Sm protein F presents a chemically mixed site: strands carrying aliphatic and aromatic side chains, backbone groups available for hydrogen bonding, acidic residues nearby, and a loop where a lysine sits beside a tryptophan. The binder, an antibody Fv, has to cover the greasy parts while accommodating the polar ones. All structures and binding effects here are computed predictions, not experimental measurements.

Target sequence: MATIPVNPKPFLNNLTGKPVIVKLKWGMEYKGYLVSVDSYMNLQLANTEEYIEGQFTGNLGEILISQVLFHCLYL

Starting Fv: VH: QVQLQQSGPRLVRPSQTLSLTCAISGDTSGFGLYWWSWIRQSPSRGLEWLGRTRNLGGQYNYYAVSVKSRITVNPDTSRNQFTLQLNSVTPEDTALYYCARMLGFVQLPGSGEYWGQGTLVTVSS VL: QSALTQPASVSGSPGQSITISCTGTSSDVKDLEYVSWYQQHPDKAPKVLLYDISKRASGVSSRFSGSKSGNTASLTISGLQAEDQADYHCSSFHKNLGYVFGGGTKLTVL

This is the structural model for those sequences.
């Protein structure tokens, strides 16, 4: 998957139920299943693995990821 | 639902180490999933974030540049506590110190932000 | 020096709206990201009002709203009430600095 488009909500809704990688511009990555997207553009992920600077740091389970510049990578 | 209770000495002499403890009570489930922060407040510098720690699959620490060479923050998951050690203190380290679990751009569902009661630490000879 | 600049004080009368600014002043903070706003009453710990620029924390009145334009974030309080008299702090998160706070703004309700 490429970068998030100008109107990202329909694009993100189409990824619901699929594995995704959410990369933050600060070098943190979150790999999990996209459960939902709320009106604040929070992404709810399940079974989420966290990677900081490429290193696995743990399974966070269910999380909410707030906004900001991120790239969803569909796996 | 979560309470943060601080403890530690309130008077520290210059060149010594300032040590504080923050104990978490109430809903302590998932302690290792959260980031735990220390913040201080003084009239001259206002609020100043010092650092944070998390122990999940390994301990990860991030410290403010201003104190990076002197600070250590350690989690104690078995006691639901985390500590601050600030070495080589000077009178400029006199401040009201807070511990907190701060909201971030990645958070657990239903989580909130909680702050300790504050500890005024005076650095004086 | 503080990398985020806030006015030292602002005032307003009950029922009015006021806005408190928070401006990034150095190259390290020129792009304000993940901005939070805190209310602090005397002898109390800060209480988060808004996070991620405009999102209200649980239980916070809709009278509090936030926005950002360029390197300036704003907290707006509508329908001022006496209990809004407090100190207000902004913060921003930056990869190489962590959380950075503004100098704080004292709000007086006349």
């Amino acid at each position: 998957m490429a970068t998030i488009p100008v109107n990202p909500k329909p694009f993100l809704n189409n990824l619901t139920g699929k594995p995704v990688i959410v990369k933050l511009k600060w070098g943190m990555e979150y790999k999990g299943y996209l459960v939902s997207v709320d009106s604040y553009m929070n992404l709810q992920l399940a079974n989420t693995e966290e990677y900081i600077e490429g290193q696995f740091t743990g399974n966070l389970g269910e999380i909410l990821i707030s906004q900001v510049l991120f790239h969803c990578l569909y796996l | 639902q979560v309470q943060l209770q601080q403890s530690g000495p309130r008077l520290v002499r210059p060149s010594q180490t300032l040590s504080l403890t923050c104990a978490i009570s109430g809903d302590t489930s998932g302690f290792g999933l959260y980031w735990w922060s220390w913040i201080r407040q003084s009239p001259s510098r206002g609020l100043e974030w010092l650092g944070r720690t998390r122990n999940l699959g390994g301990q990860y620490n991030y410290y403010a540049v201003s104190v990076k060479s002197r600070i250590t923050v350690n989690p104690d998951t078995s006691r639901n506590q985390f500590t601050l050690q600030l070495n080589s203190v000077t009178p400029e380290d006199t401040a009201l110190y807070y511990c907190a679990r701060m909201l971030g751009f990645v958070q657990l569902p239903g989580s909130g932000e909680y702050w300790g009661q504050g500890t005024l630490v005076t650095v004086s000879s | 020096q503080s990398a985020l600049t806030q006015p030292a004080s602002v005032s307003g009368s009950p029922g009015q709206s006021i806005t408190i600014s928070c401006t990034g002043t150095s190259s390290d903070v020129k792009d304000l990201e993940y901005v939070s706003w805190y209310q602090q009453h005397p002898d109390k710990a800060p209480k988060v009002l808004l996070y991620d620029i405009s999102k209200r924390a649980s239980g916070v009145s809709s009278r509090f709203s936030g926005s950002k334009s360029g390197n300036t974030a704003s907290l707006t309080i509508s329908g001022l009430q006496a209990e809004d008299q407090a100190d207000y702090h902004c913060s921003s998160f930056h990869k190489n600095l962590g959380y950075v706070f503004g100098g704080g703004t004292k709000l007086t309700v006349l």

Binder residues are marked HC (heavy chain) or LC (light chain), and unmarked residues belong to the target. Numbering is sequential along each chain, with no antibody scheme. Each step is made on, and compared with, the best design so far, called the reference.

If we introduce HC p.Val106Leu, we see looser predicted binding. In CDR-H3, HC Val106 nestles against Tyr30, Ile63 and Ile65. Leucine is also hydrophobic but reaches farther and branches differently, so it may fit this patch poorly. The variant cannot be placed reliably on the target, and valine stays.

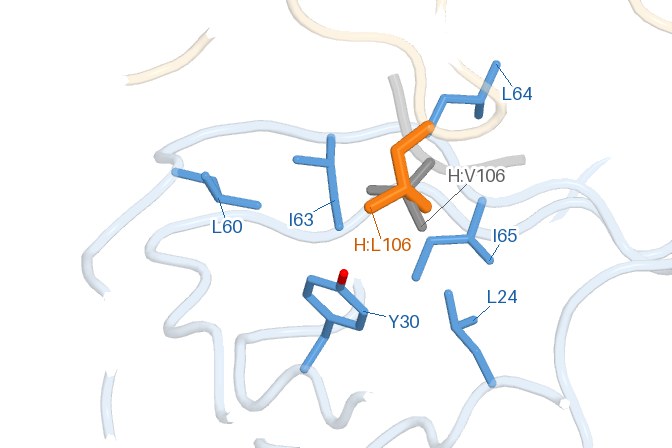
HC p.Val106Leu near Tyr30, Ile63 and Ile65, with the old side chain gray, the new one orange and target residues blue. Throughout, dashed lines are the polar contacts of just the one model drawn; the text follows the consensus of the predictions, so the two can differ.

In silico, the affinity of HC p.Tyr60Asp is on par with the reference. HC Tyr60 in CDR-H2 rests against Thr57, which the shorter aspartate only grazes. That ring contact seems to contribute little in this background. The change is not carried forward.

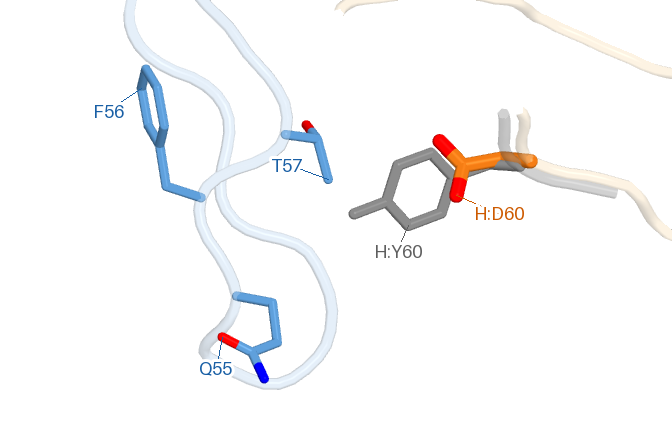
HC p.Tyr60Asp beside Gln55, Phe56 and Thr57.

Binding-wise, LC p.Asp31Glu is predicted to be essentially unchanged. Neither acid makes a lasting target contact from this CDR-L1 position, so an extra methylene with the same charge plausibly has little to affect. Aspartate remains.

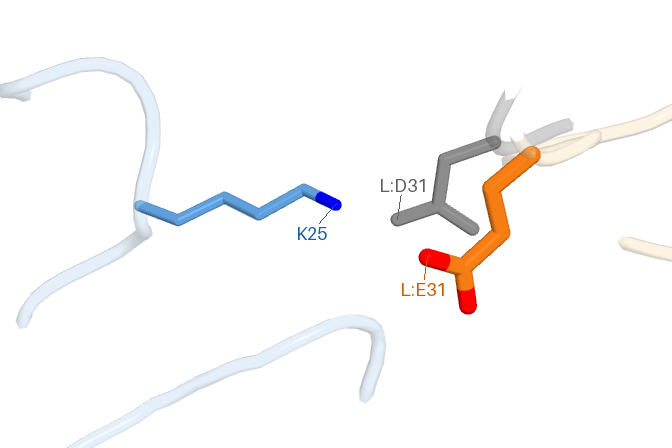
LC p.Asp31Glu shown with Lys25.

With HC p.Gly57Asn and HC p.Phe105Pro together, the Fv is predicted to bind more readily than the reference. In CDR-H2, HC Gly57 only brushes Thr57, whereas asparagine lies against Phe56 and forms a backbone-to-backbone hydrogen bond with Thr57. In CDR-H3, HC Phe105 covers Leu24, Trp26 and Met28; proline contacts Trp26 and Leu69 and keeps the backbone bond to Ser66. LC Glu33 also shifts its packing from Lys25 to Leu69.

The added backbone pairing could help, as could a loop stiffened by proline, but neither change is tested alone. Both enter the new reference.

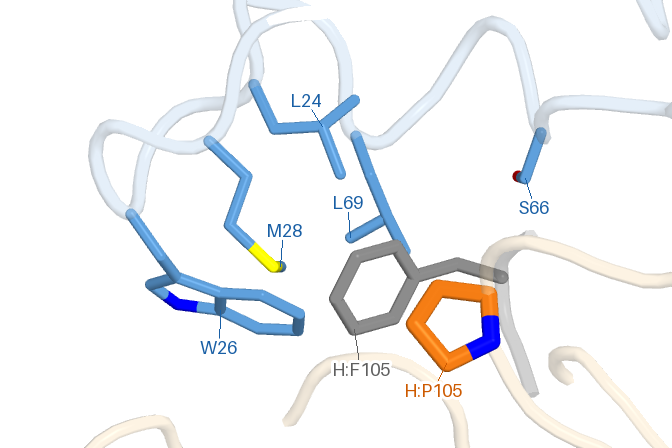
HC p.Phe105Pro among Leu24, Trp26, Met28, Ser66 and Leu69.

Computationally, LC p.Lys55Ser leaves binding about the same. LC Lys55 in CDR-L2 leans on Tyr40 and hydrogen bonds to Asn42, while serine holds no steady contact. Those interactions may barely repay the cost of ordering a flexible lysine. The reference keeps its lysine.

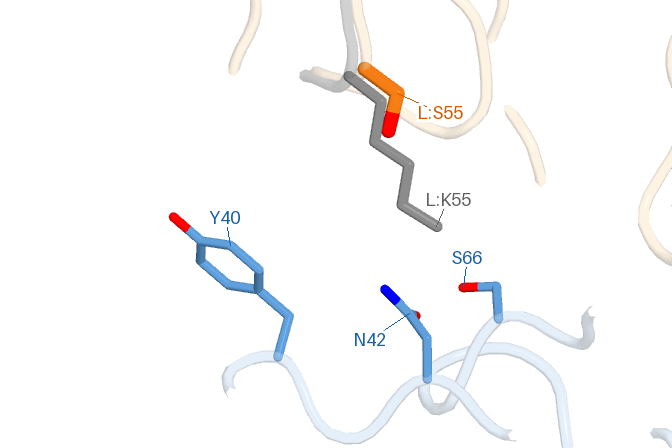
LC p.Lys55Ser with Tyr40, Asn42 and Ser66.

Going by the predictions, LC p.Glu33Lys appears to boost binding. LC Glu33 in CDR-L1 forms a salt bridge with Lys25 and touches Leu69; lysine instead lies along Lys25 and Trp26. Around it, LC Asp31 takes up a salt bridge to Lys25, LC Tyr34 meets Trp26, and HC Tyr60 reaches Gln55. Packing is lost between HC Pro105 and Leu69, HC Pro109 and Ile63, and LC Lys95 and Trp26.

A reasonable reading is that lysine's long hydrocarbon stem suits the indole while a neighboring acid handles the target's charge. This variant becomes the reference.

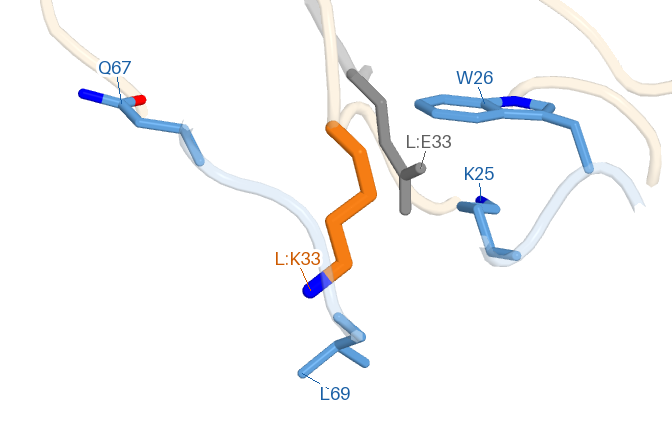
LC p.Glu33Lys near Lys25, Trp26, Gln67 and Leu69.

Introduce HC p.Trp35Tyr, and modelled binding becomes far looser. HC Trp35 in CDR-H1 only skims Glu50 and Ile52, and the variant has no dependable bound structure, so contacts do not explain the size of the loss. The larger ring may support the binder's own loops. Tryptophan stays.

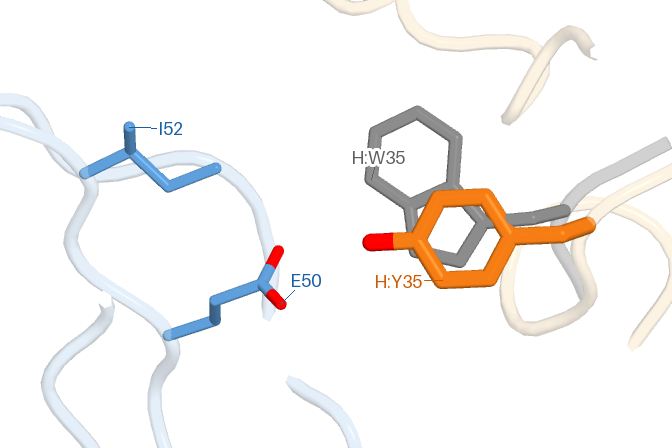
HC p.Trp35Tyr beside Glu50 and Ile52.

In silico, the affinity of HC p.Val106Trp declines sharply relative to the reference. The compact valine contacts Tyr30, Ile63 and Ile65, while tryptophan yields no trustworthy pose. Taken with the leucine result, this suggests limited room where extra hydrophobic bulk is a liability. Valine is retained.

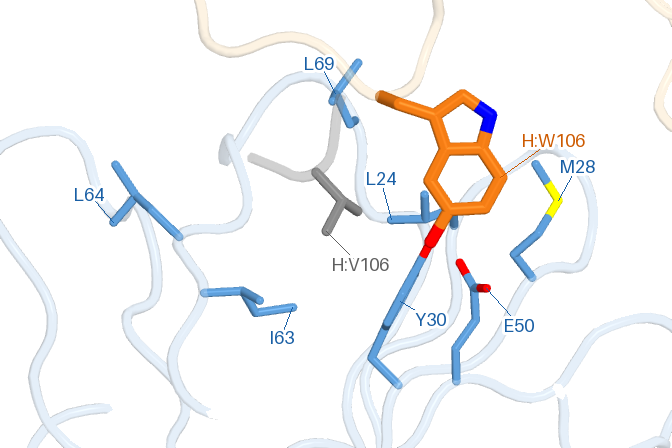
HC p.Val106Trp among Leu24, Met28, Tyr30 and Ile63.

For predicted binding, LC p.Phe93Met is impaired. LC Phe93 in CDR-L3 spans Trp26 and Met28 and makes a backbone hydrogen bond to Trp26. Methionine keeps only the Trp26 packing. Elsewhere, HC Asn57 gains packing against Thr57 and LC Leu97 leaves Ile52. A flat, rigid ring probably covers this surface better than a flexible chain, and the change is dropped.

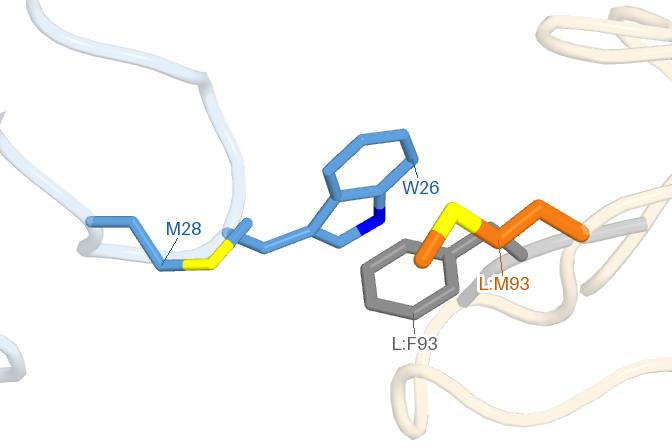
LC p.Phe93Met next to Trp26 and Met28.

The LC p.Lys95Asp variant is expected to bind far less readily than the reference. LC Lys95 in CDR-L3 now only grazes Trp26, and aspartate makes similarly faint contact with Lys25 and Trp26. However, HC Tyr60 loses a hydrogen bond to Gln55 and LC Leu97 comes off Trp26. The local contacts explain little; a short acid may disturb the loop's shape or charge balance. Lysine stays.

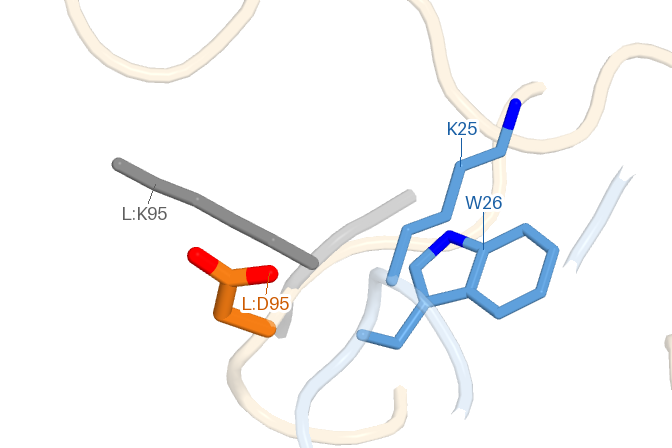
LC p.Lys95Asp with Lys25 and Trp26.

LC p.Asp31Arg is computed to weaken binding greatly. In the current reference, LC Asp31 pairs with Lys25. Arginine would replace that attraction with another positive charge near both Lys25 and LC Lys33. Repulsion is a likely cause, though the variant gives no reliable pose to check. Aspartate is kept.

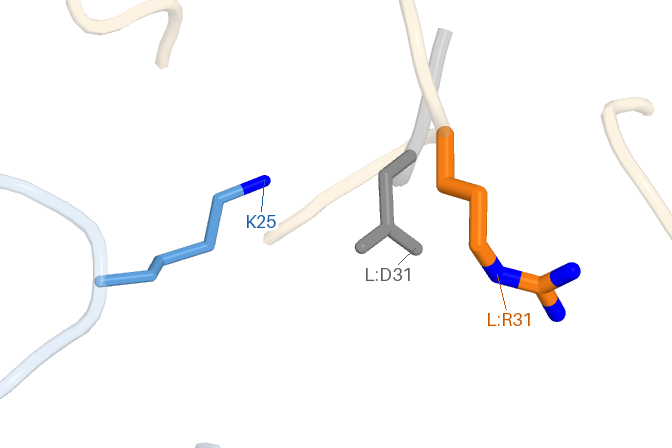
LC p.Asp31Arg near Lys25, with the variant overlaid on the earlier design's pose.

As modelled, HC p.Tyr60Phe appears to strengthen binding. Removing the hydroxyl gives up a hydrogen bond to Gln55, but the ring still sits against Gln55 and Thr57. LC Leu97 also loses contact with Ile52. No added contact explains the gain; perhaps stripping water from the hydroxyl costs more than its bond returns. Since aspartate is tolerated in the starting background, an aromatic ring is not always required here. Phenylalanine joins the reference.

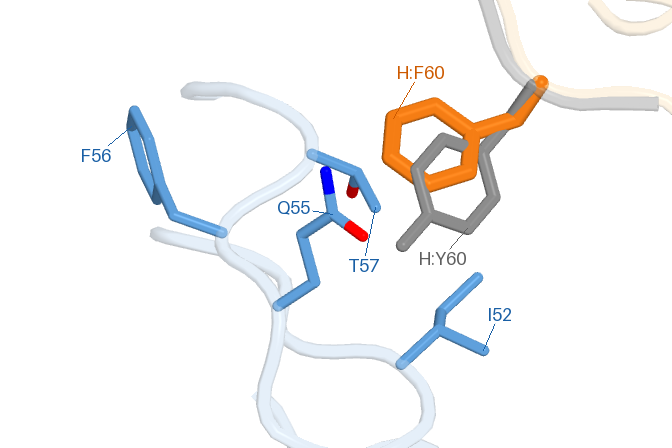
HC p.Tyr60Phe alongside Ile52, Gln55, Phe56 and Thr57.

If we introduce LC p.Lys33Glu, predicted binding loosens. Glutamate removes a close pairing of positive charges and restores the Lys25 salt bridge and Leu69 contact, but gives up lysine's packing on Lys25 and Trp26. LC Tyr34 also leaves Trp26, and LC Phe93 and LC Leu97 leave Met28. In exchange, HC Phe60 reaches Ile52, and HC Pro105 regains Leu69 and its backbone bond to Ser66. Covering Trp26 and Met28 seems worth more than these gains, so lysine remains.

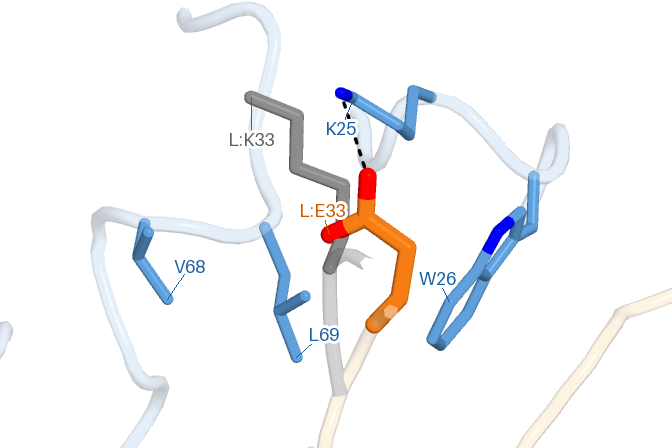
LC p.Lys33Glu near Lys25, Trp26, Val68 and Leu69.

In silico, affinity declines with LC p.Phe93Ile. Isoleucine contacts Trp26 and makes a backbone hydrogen bond to it, but misses Met28. HC Pro105 gains Leu24 packing and hydrogen bonding to Ser66, evidently without making up the difference. Methionine and isoleucine both lose Met28, which suggests that the ring's reach matters. Phenylalanine stays.

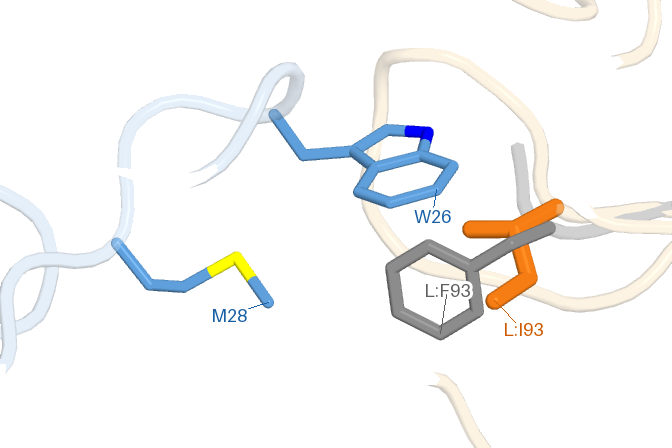
LC p.Phe93Ile beside Trp26 and Met28.

Binding-wise, the combination of HC p.Phe60Thr and HC p.Pro109Glu is predicted to be severely impaired. Threonine loses the ring's contacts with Gln55 and Thr57. In CDR-H3, HC Pro109 rests on Glu62, and its replacement puts a negative charge beside that acid. HC Arg54 and HC Asn57 also lose their hydrogen bonds to Thr57. A loosened CDR-H2 and charge repulsion could both contribute, but their shares cannot be separated. Neither change is kept.

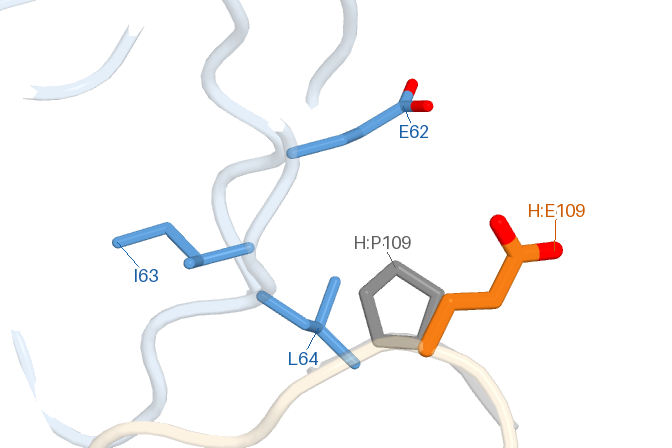
HC p.Pro109Glu with Glu62, Ile63 and Leu64.

The best design overall carries HC p.Gly57Asn, HC p.Tyr60Phe, HC p.Phe105Pro and LC p.Glu33Lys. It is predicted to bind far better than the start, with a confidently modelled interface.

Final Fv: VH: QVQLQQSGPRLVRPSQTLSLTCAISGDTSGFGLYWWSWIRQSPSRGLEWLGRTRNLNGQFNYYAVSVKSRITVNPDTSRNQFTLQLNSVTPEDTALYYCARMLGPVQLPGSGEYWGQGTLVTVSS VL: QSALTQPASVSGSPGQSITISCTGTSSDVKDLKYVSWYQQHPDKAPKVLLYDISKRASGVSSRFSGSKSGNTASLTISGLQAEDQADYHCSSFHKNLGYVFGGGTKLTVL

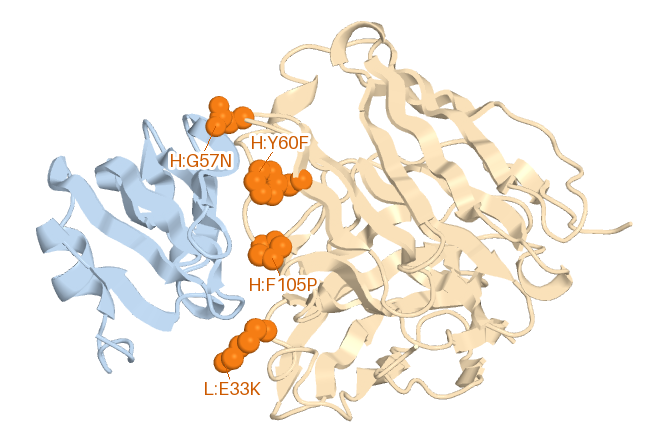
The whole final complex, with the target pale blue, the binder pale orange and side chains that differ from the start as orange spheres.

The predictions favor a binder that surrounds Trp26 and Met28. That means a phenyl ring at LC 93 spanning both, supported by LC Leu97, with LC Tyr34 and HC Pro105 also against the indole. Lysine is preferred over glutamate at LC 33, with an acid at LC 31 near Lys25.

Along the strands, they favor compact valine at HC 106 against Tyr30, Ile63 and Ile65, and a ring without a hydroxyl at HC 60. The modelled interface also rests on backbone pairing from HC Asn57 to Thr57 and HC Gln107 to Leu64, on HC Leu33 and HC Leu56 over Leu60, and on the salt bridge from HC Arg54 to Glu50, though none of these is tested individually.

The predictions argue against extra bulk at HC 106, charge reversal at LC 31 or LC 95, trading HC Trp35 for tyrosine and, less certainly, an acid at HC 109 facing Glu62.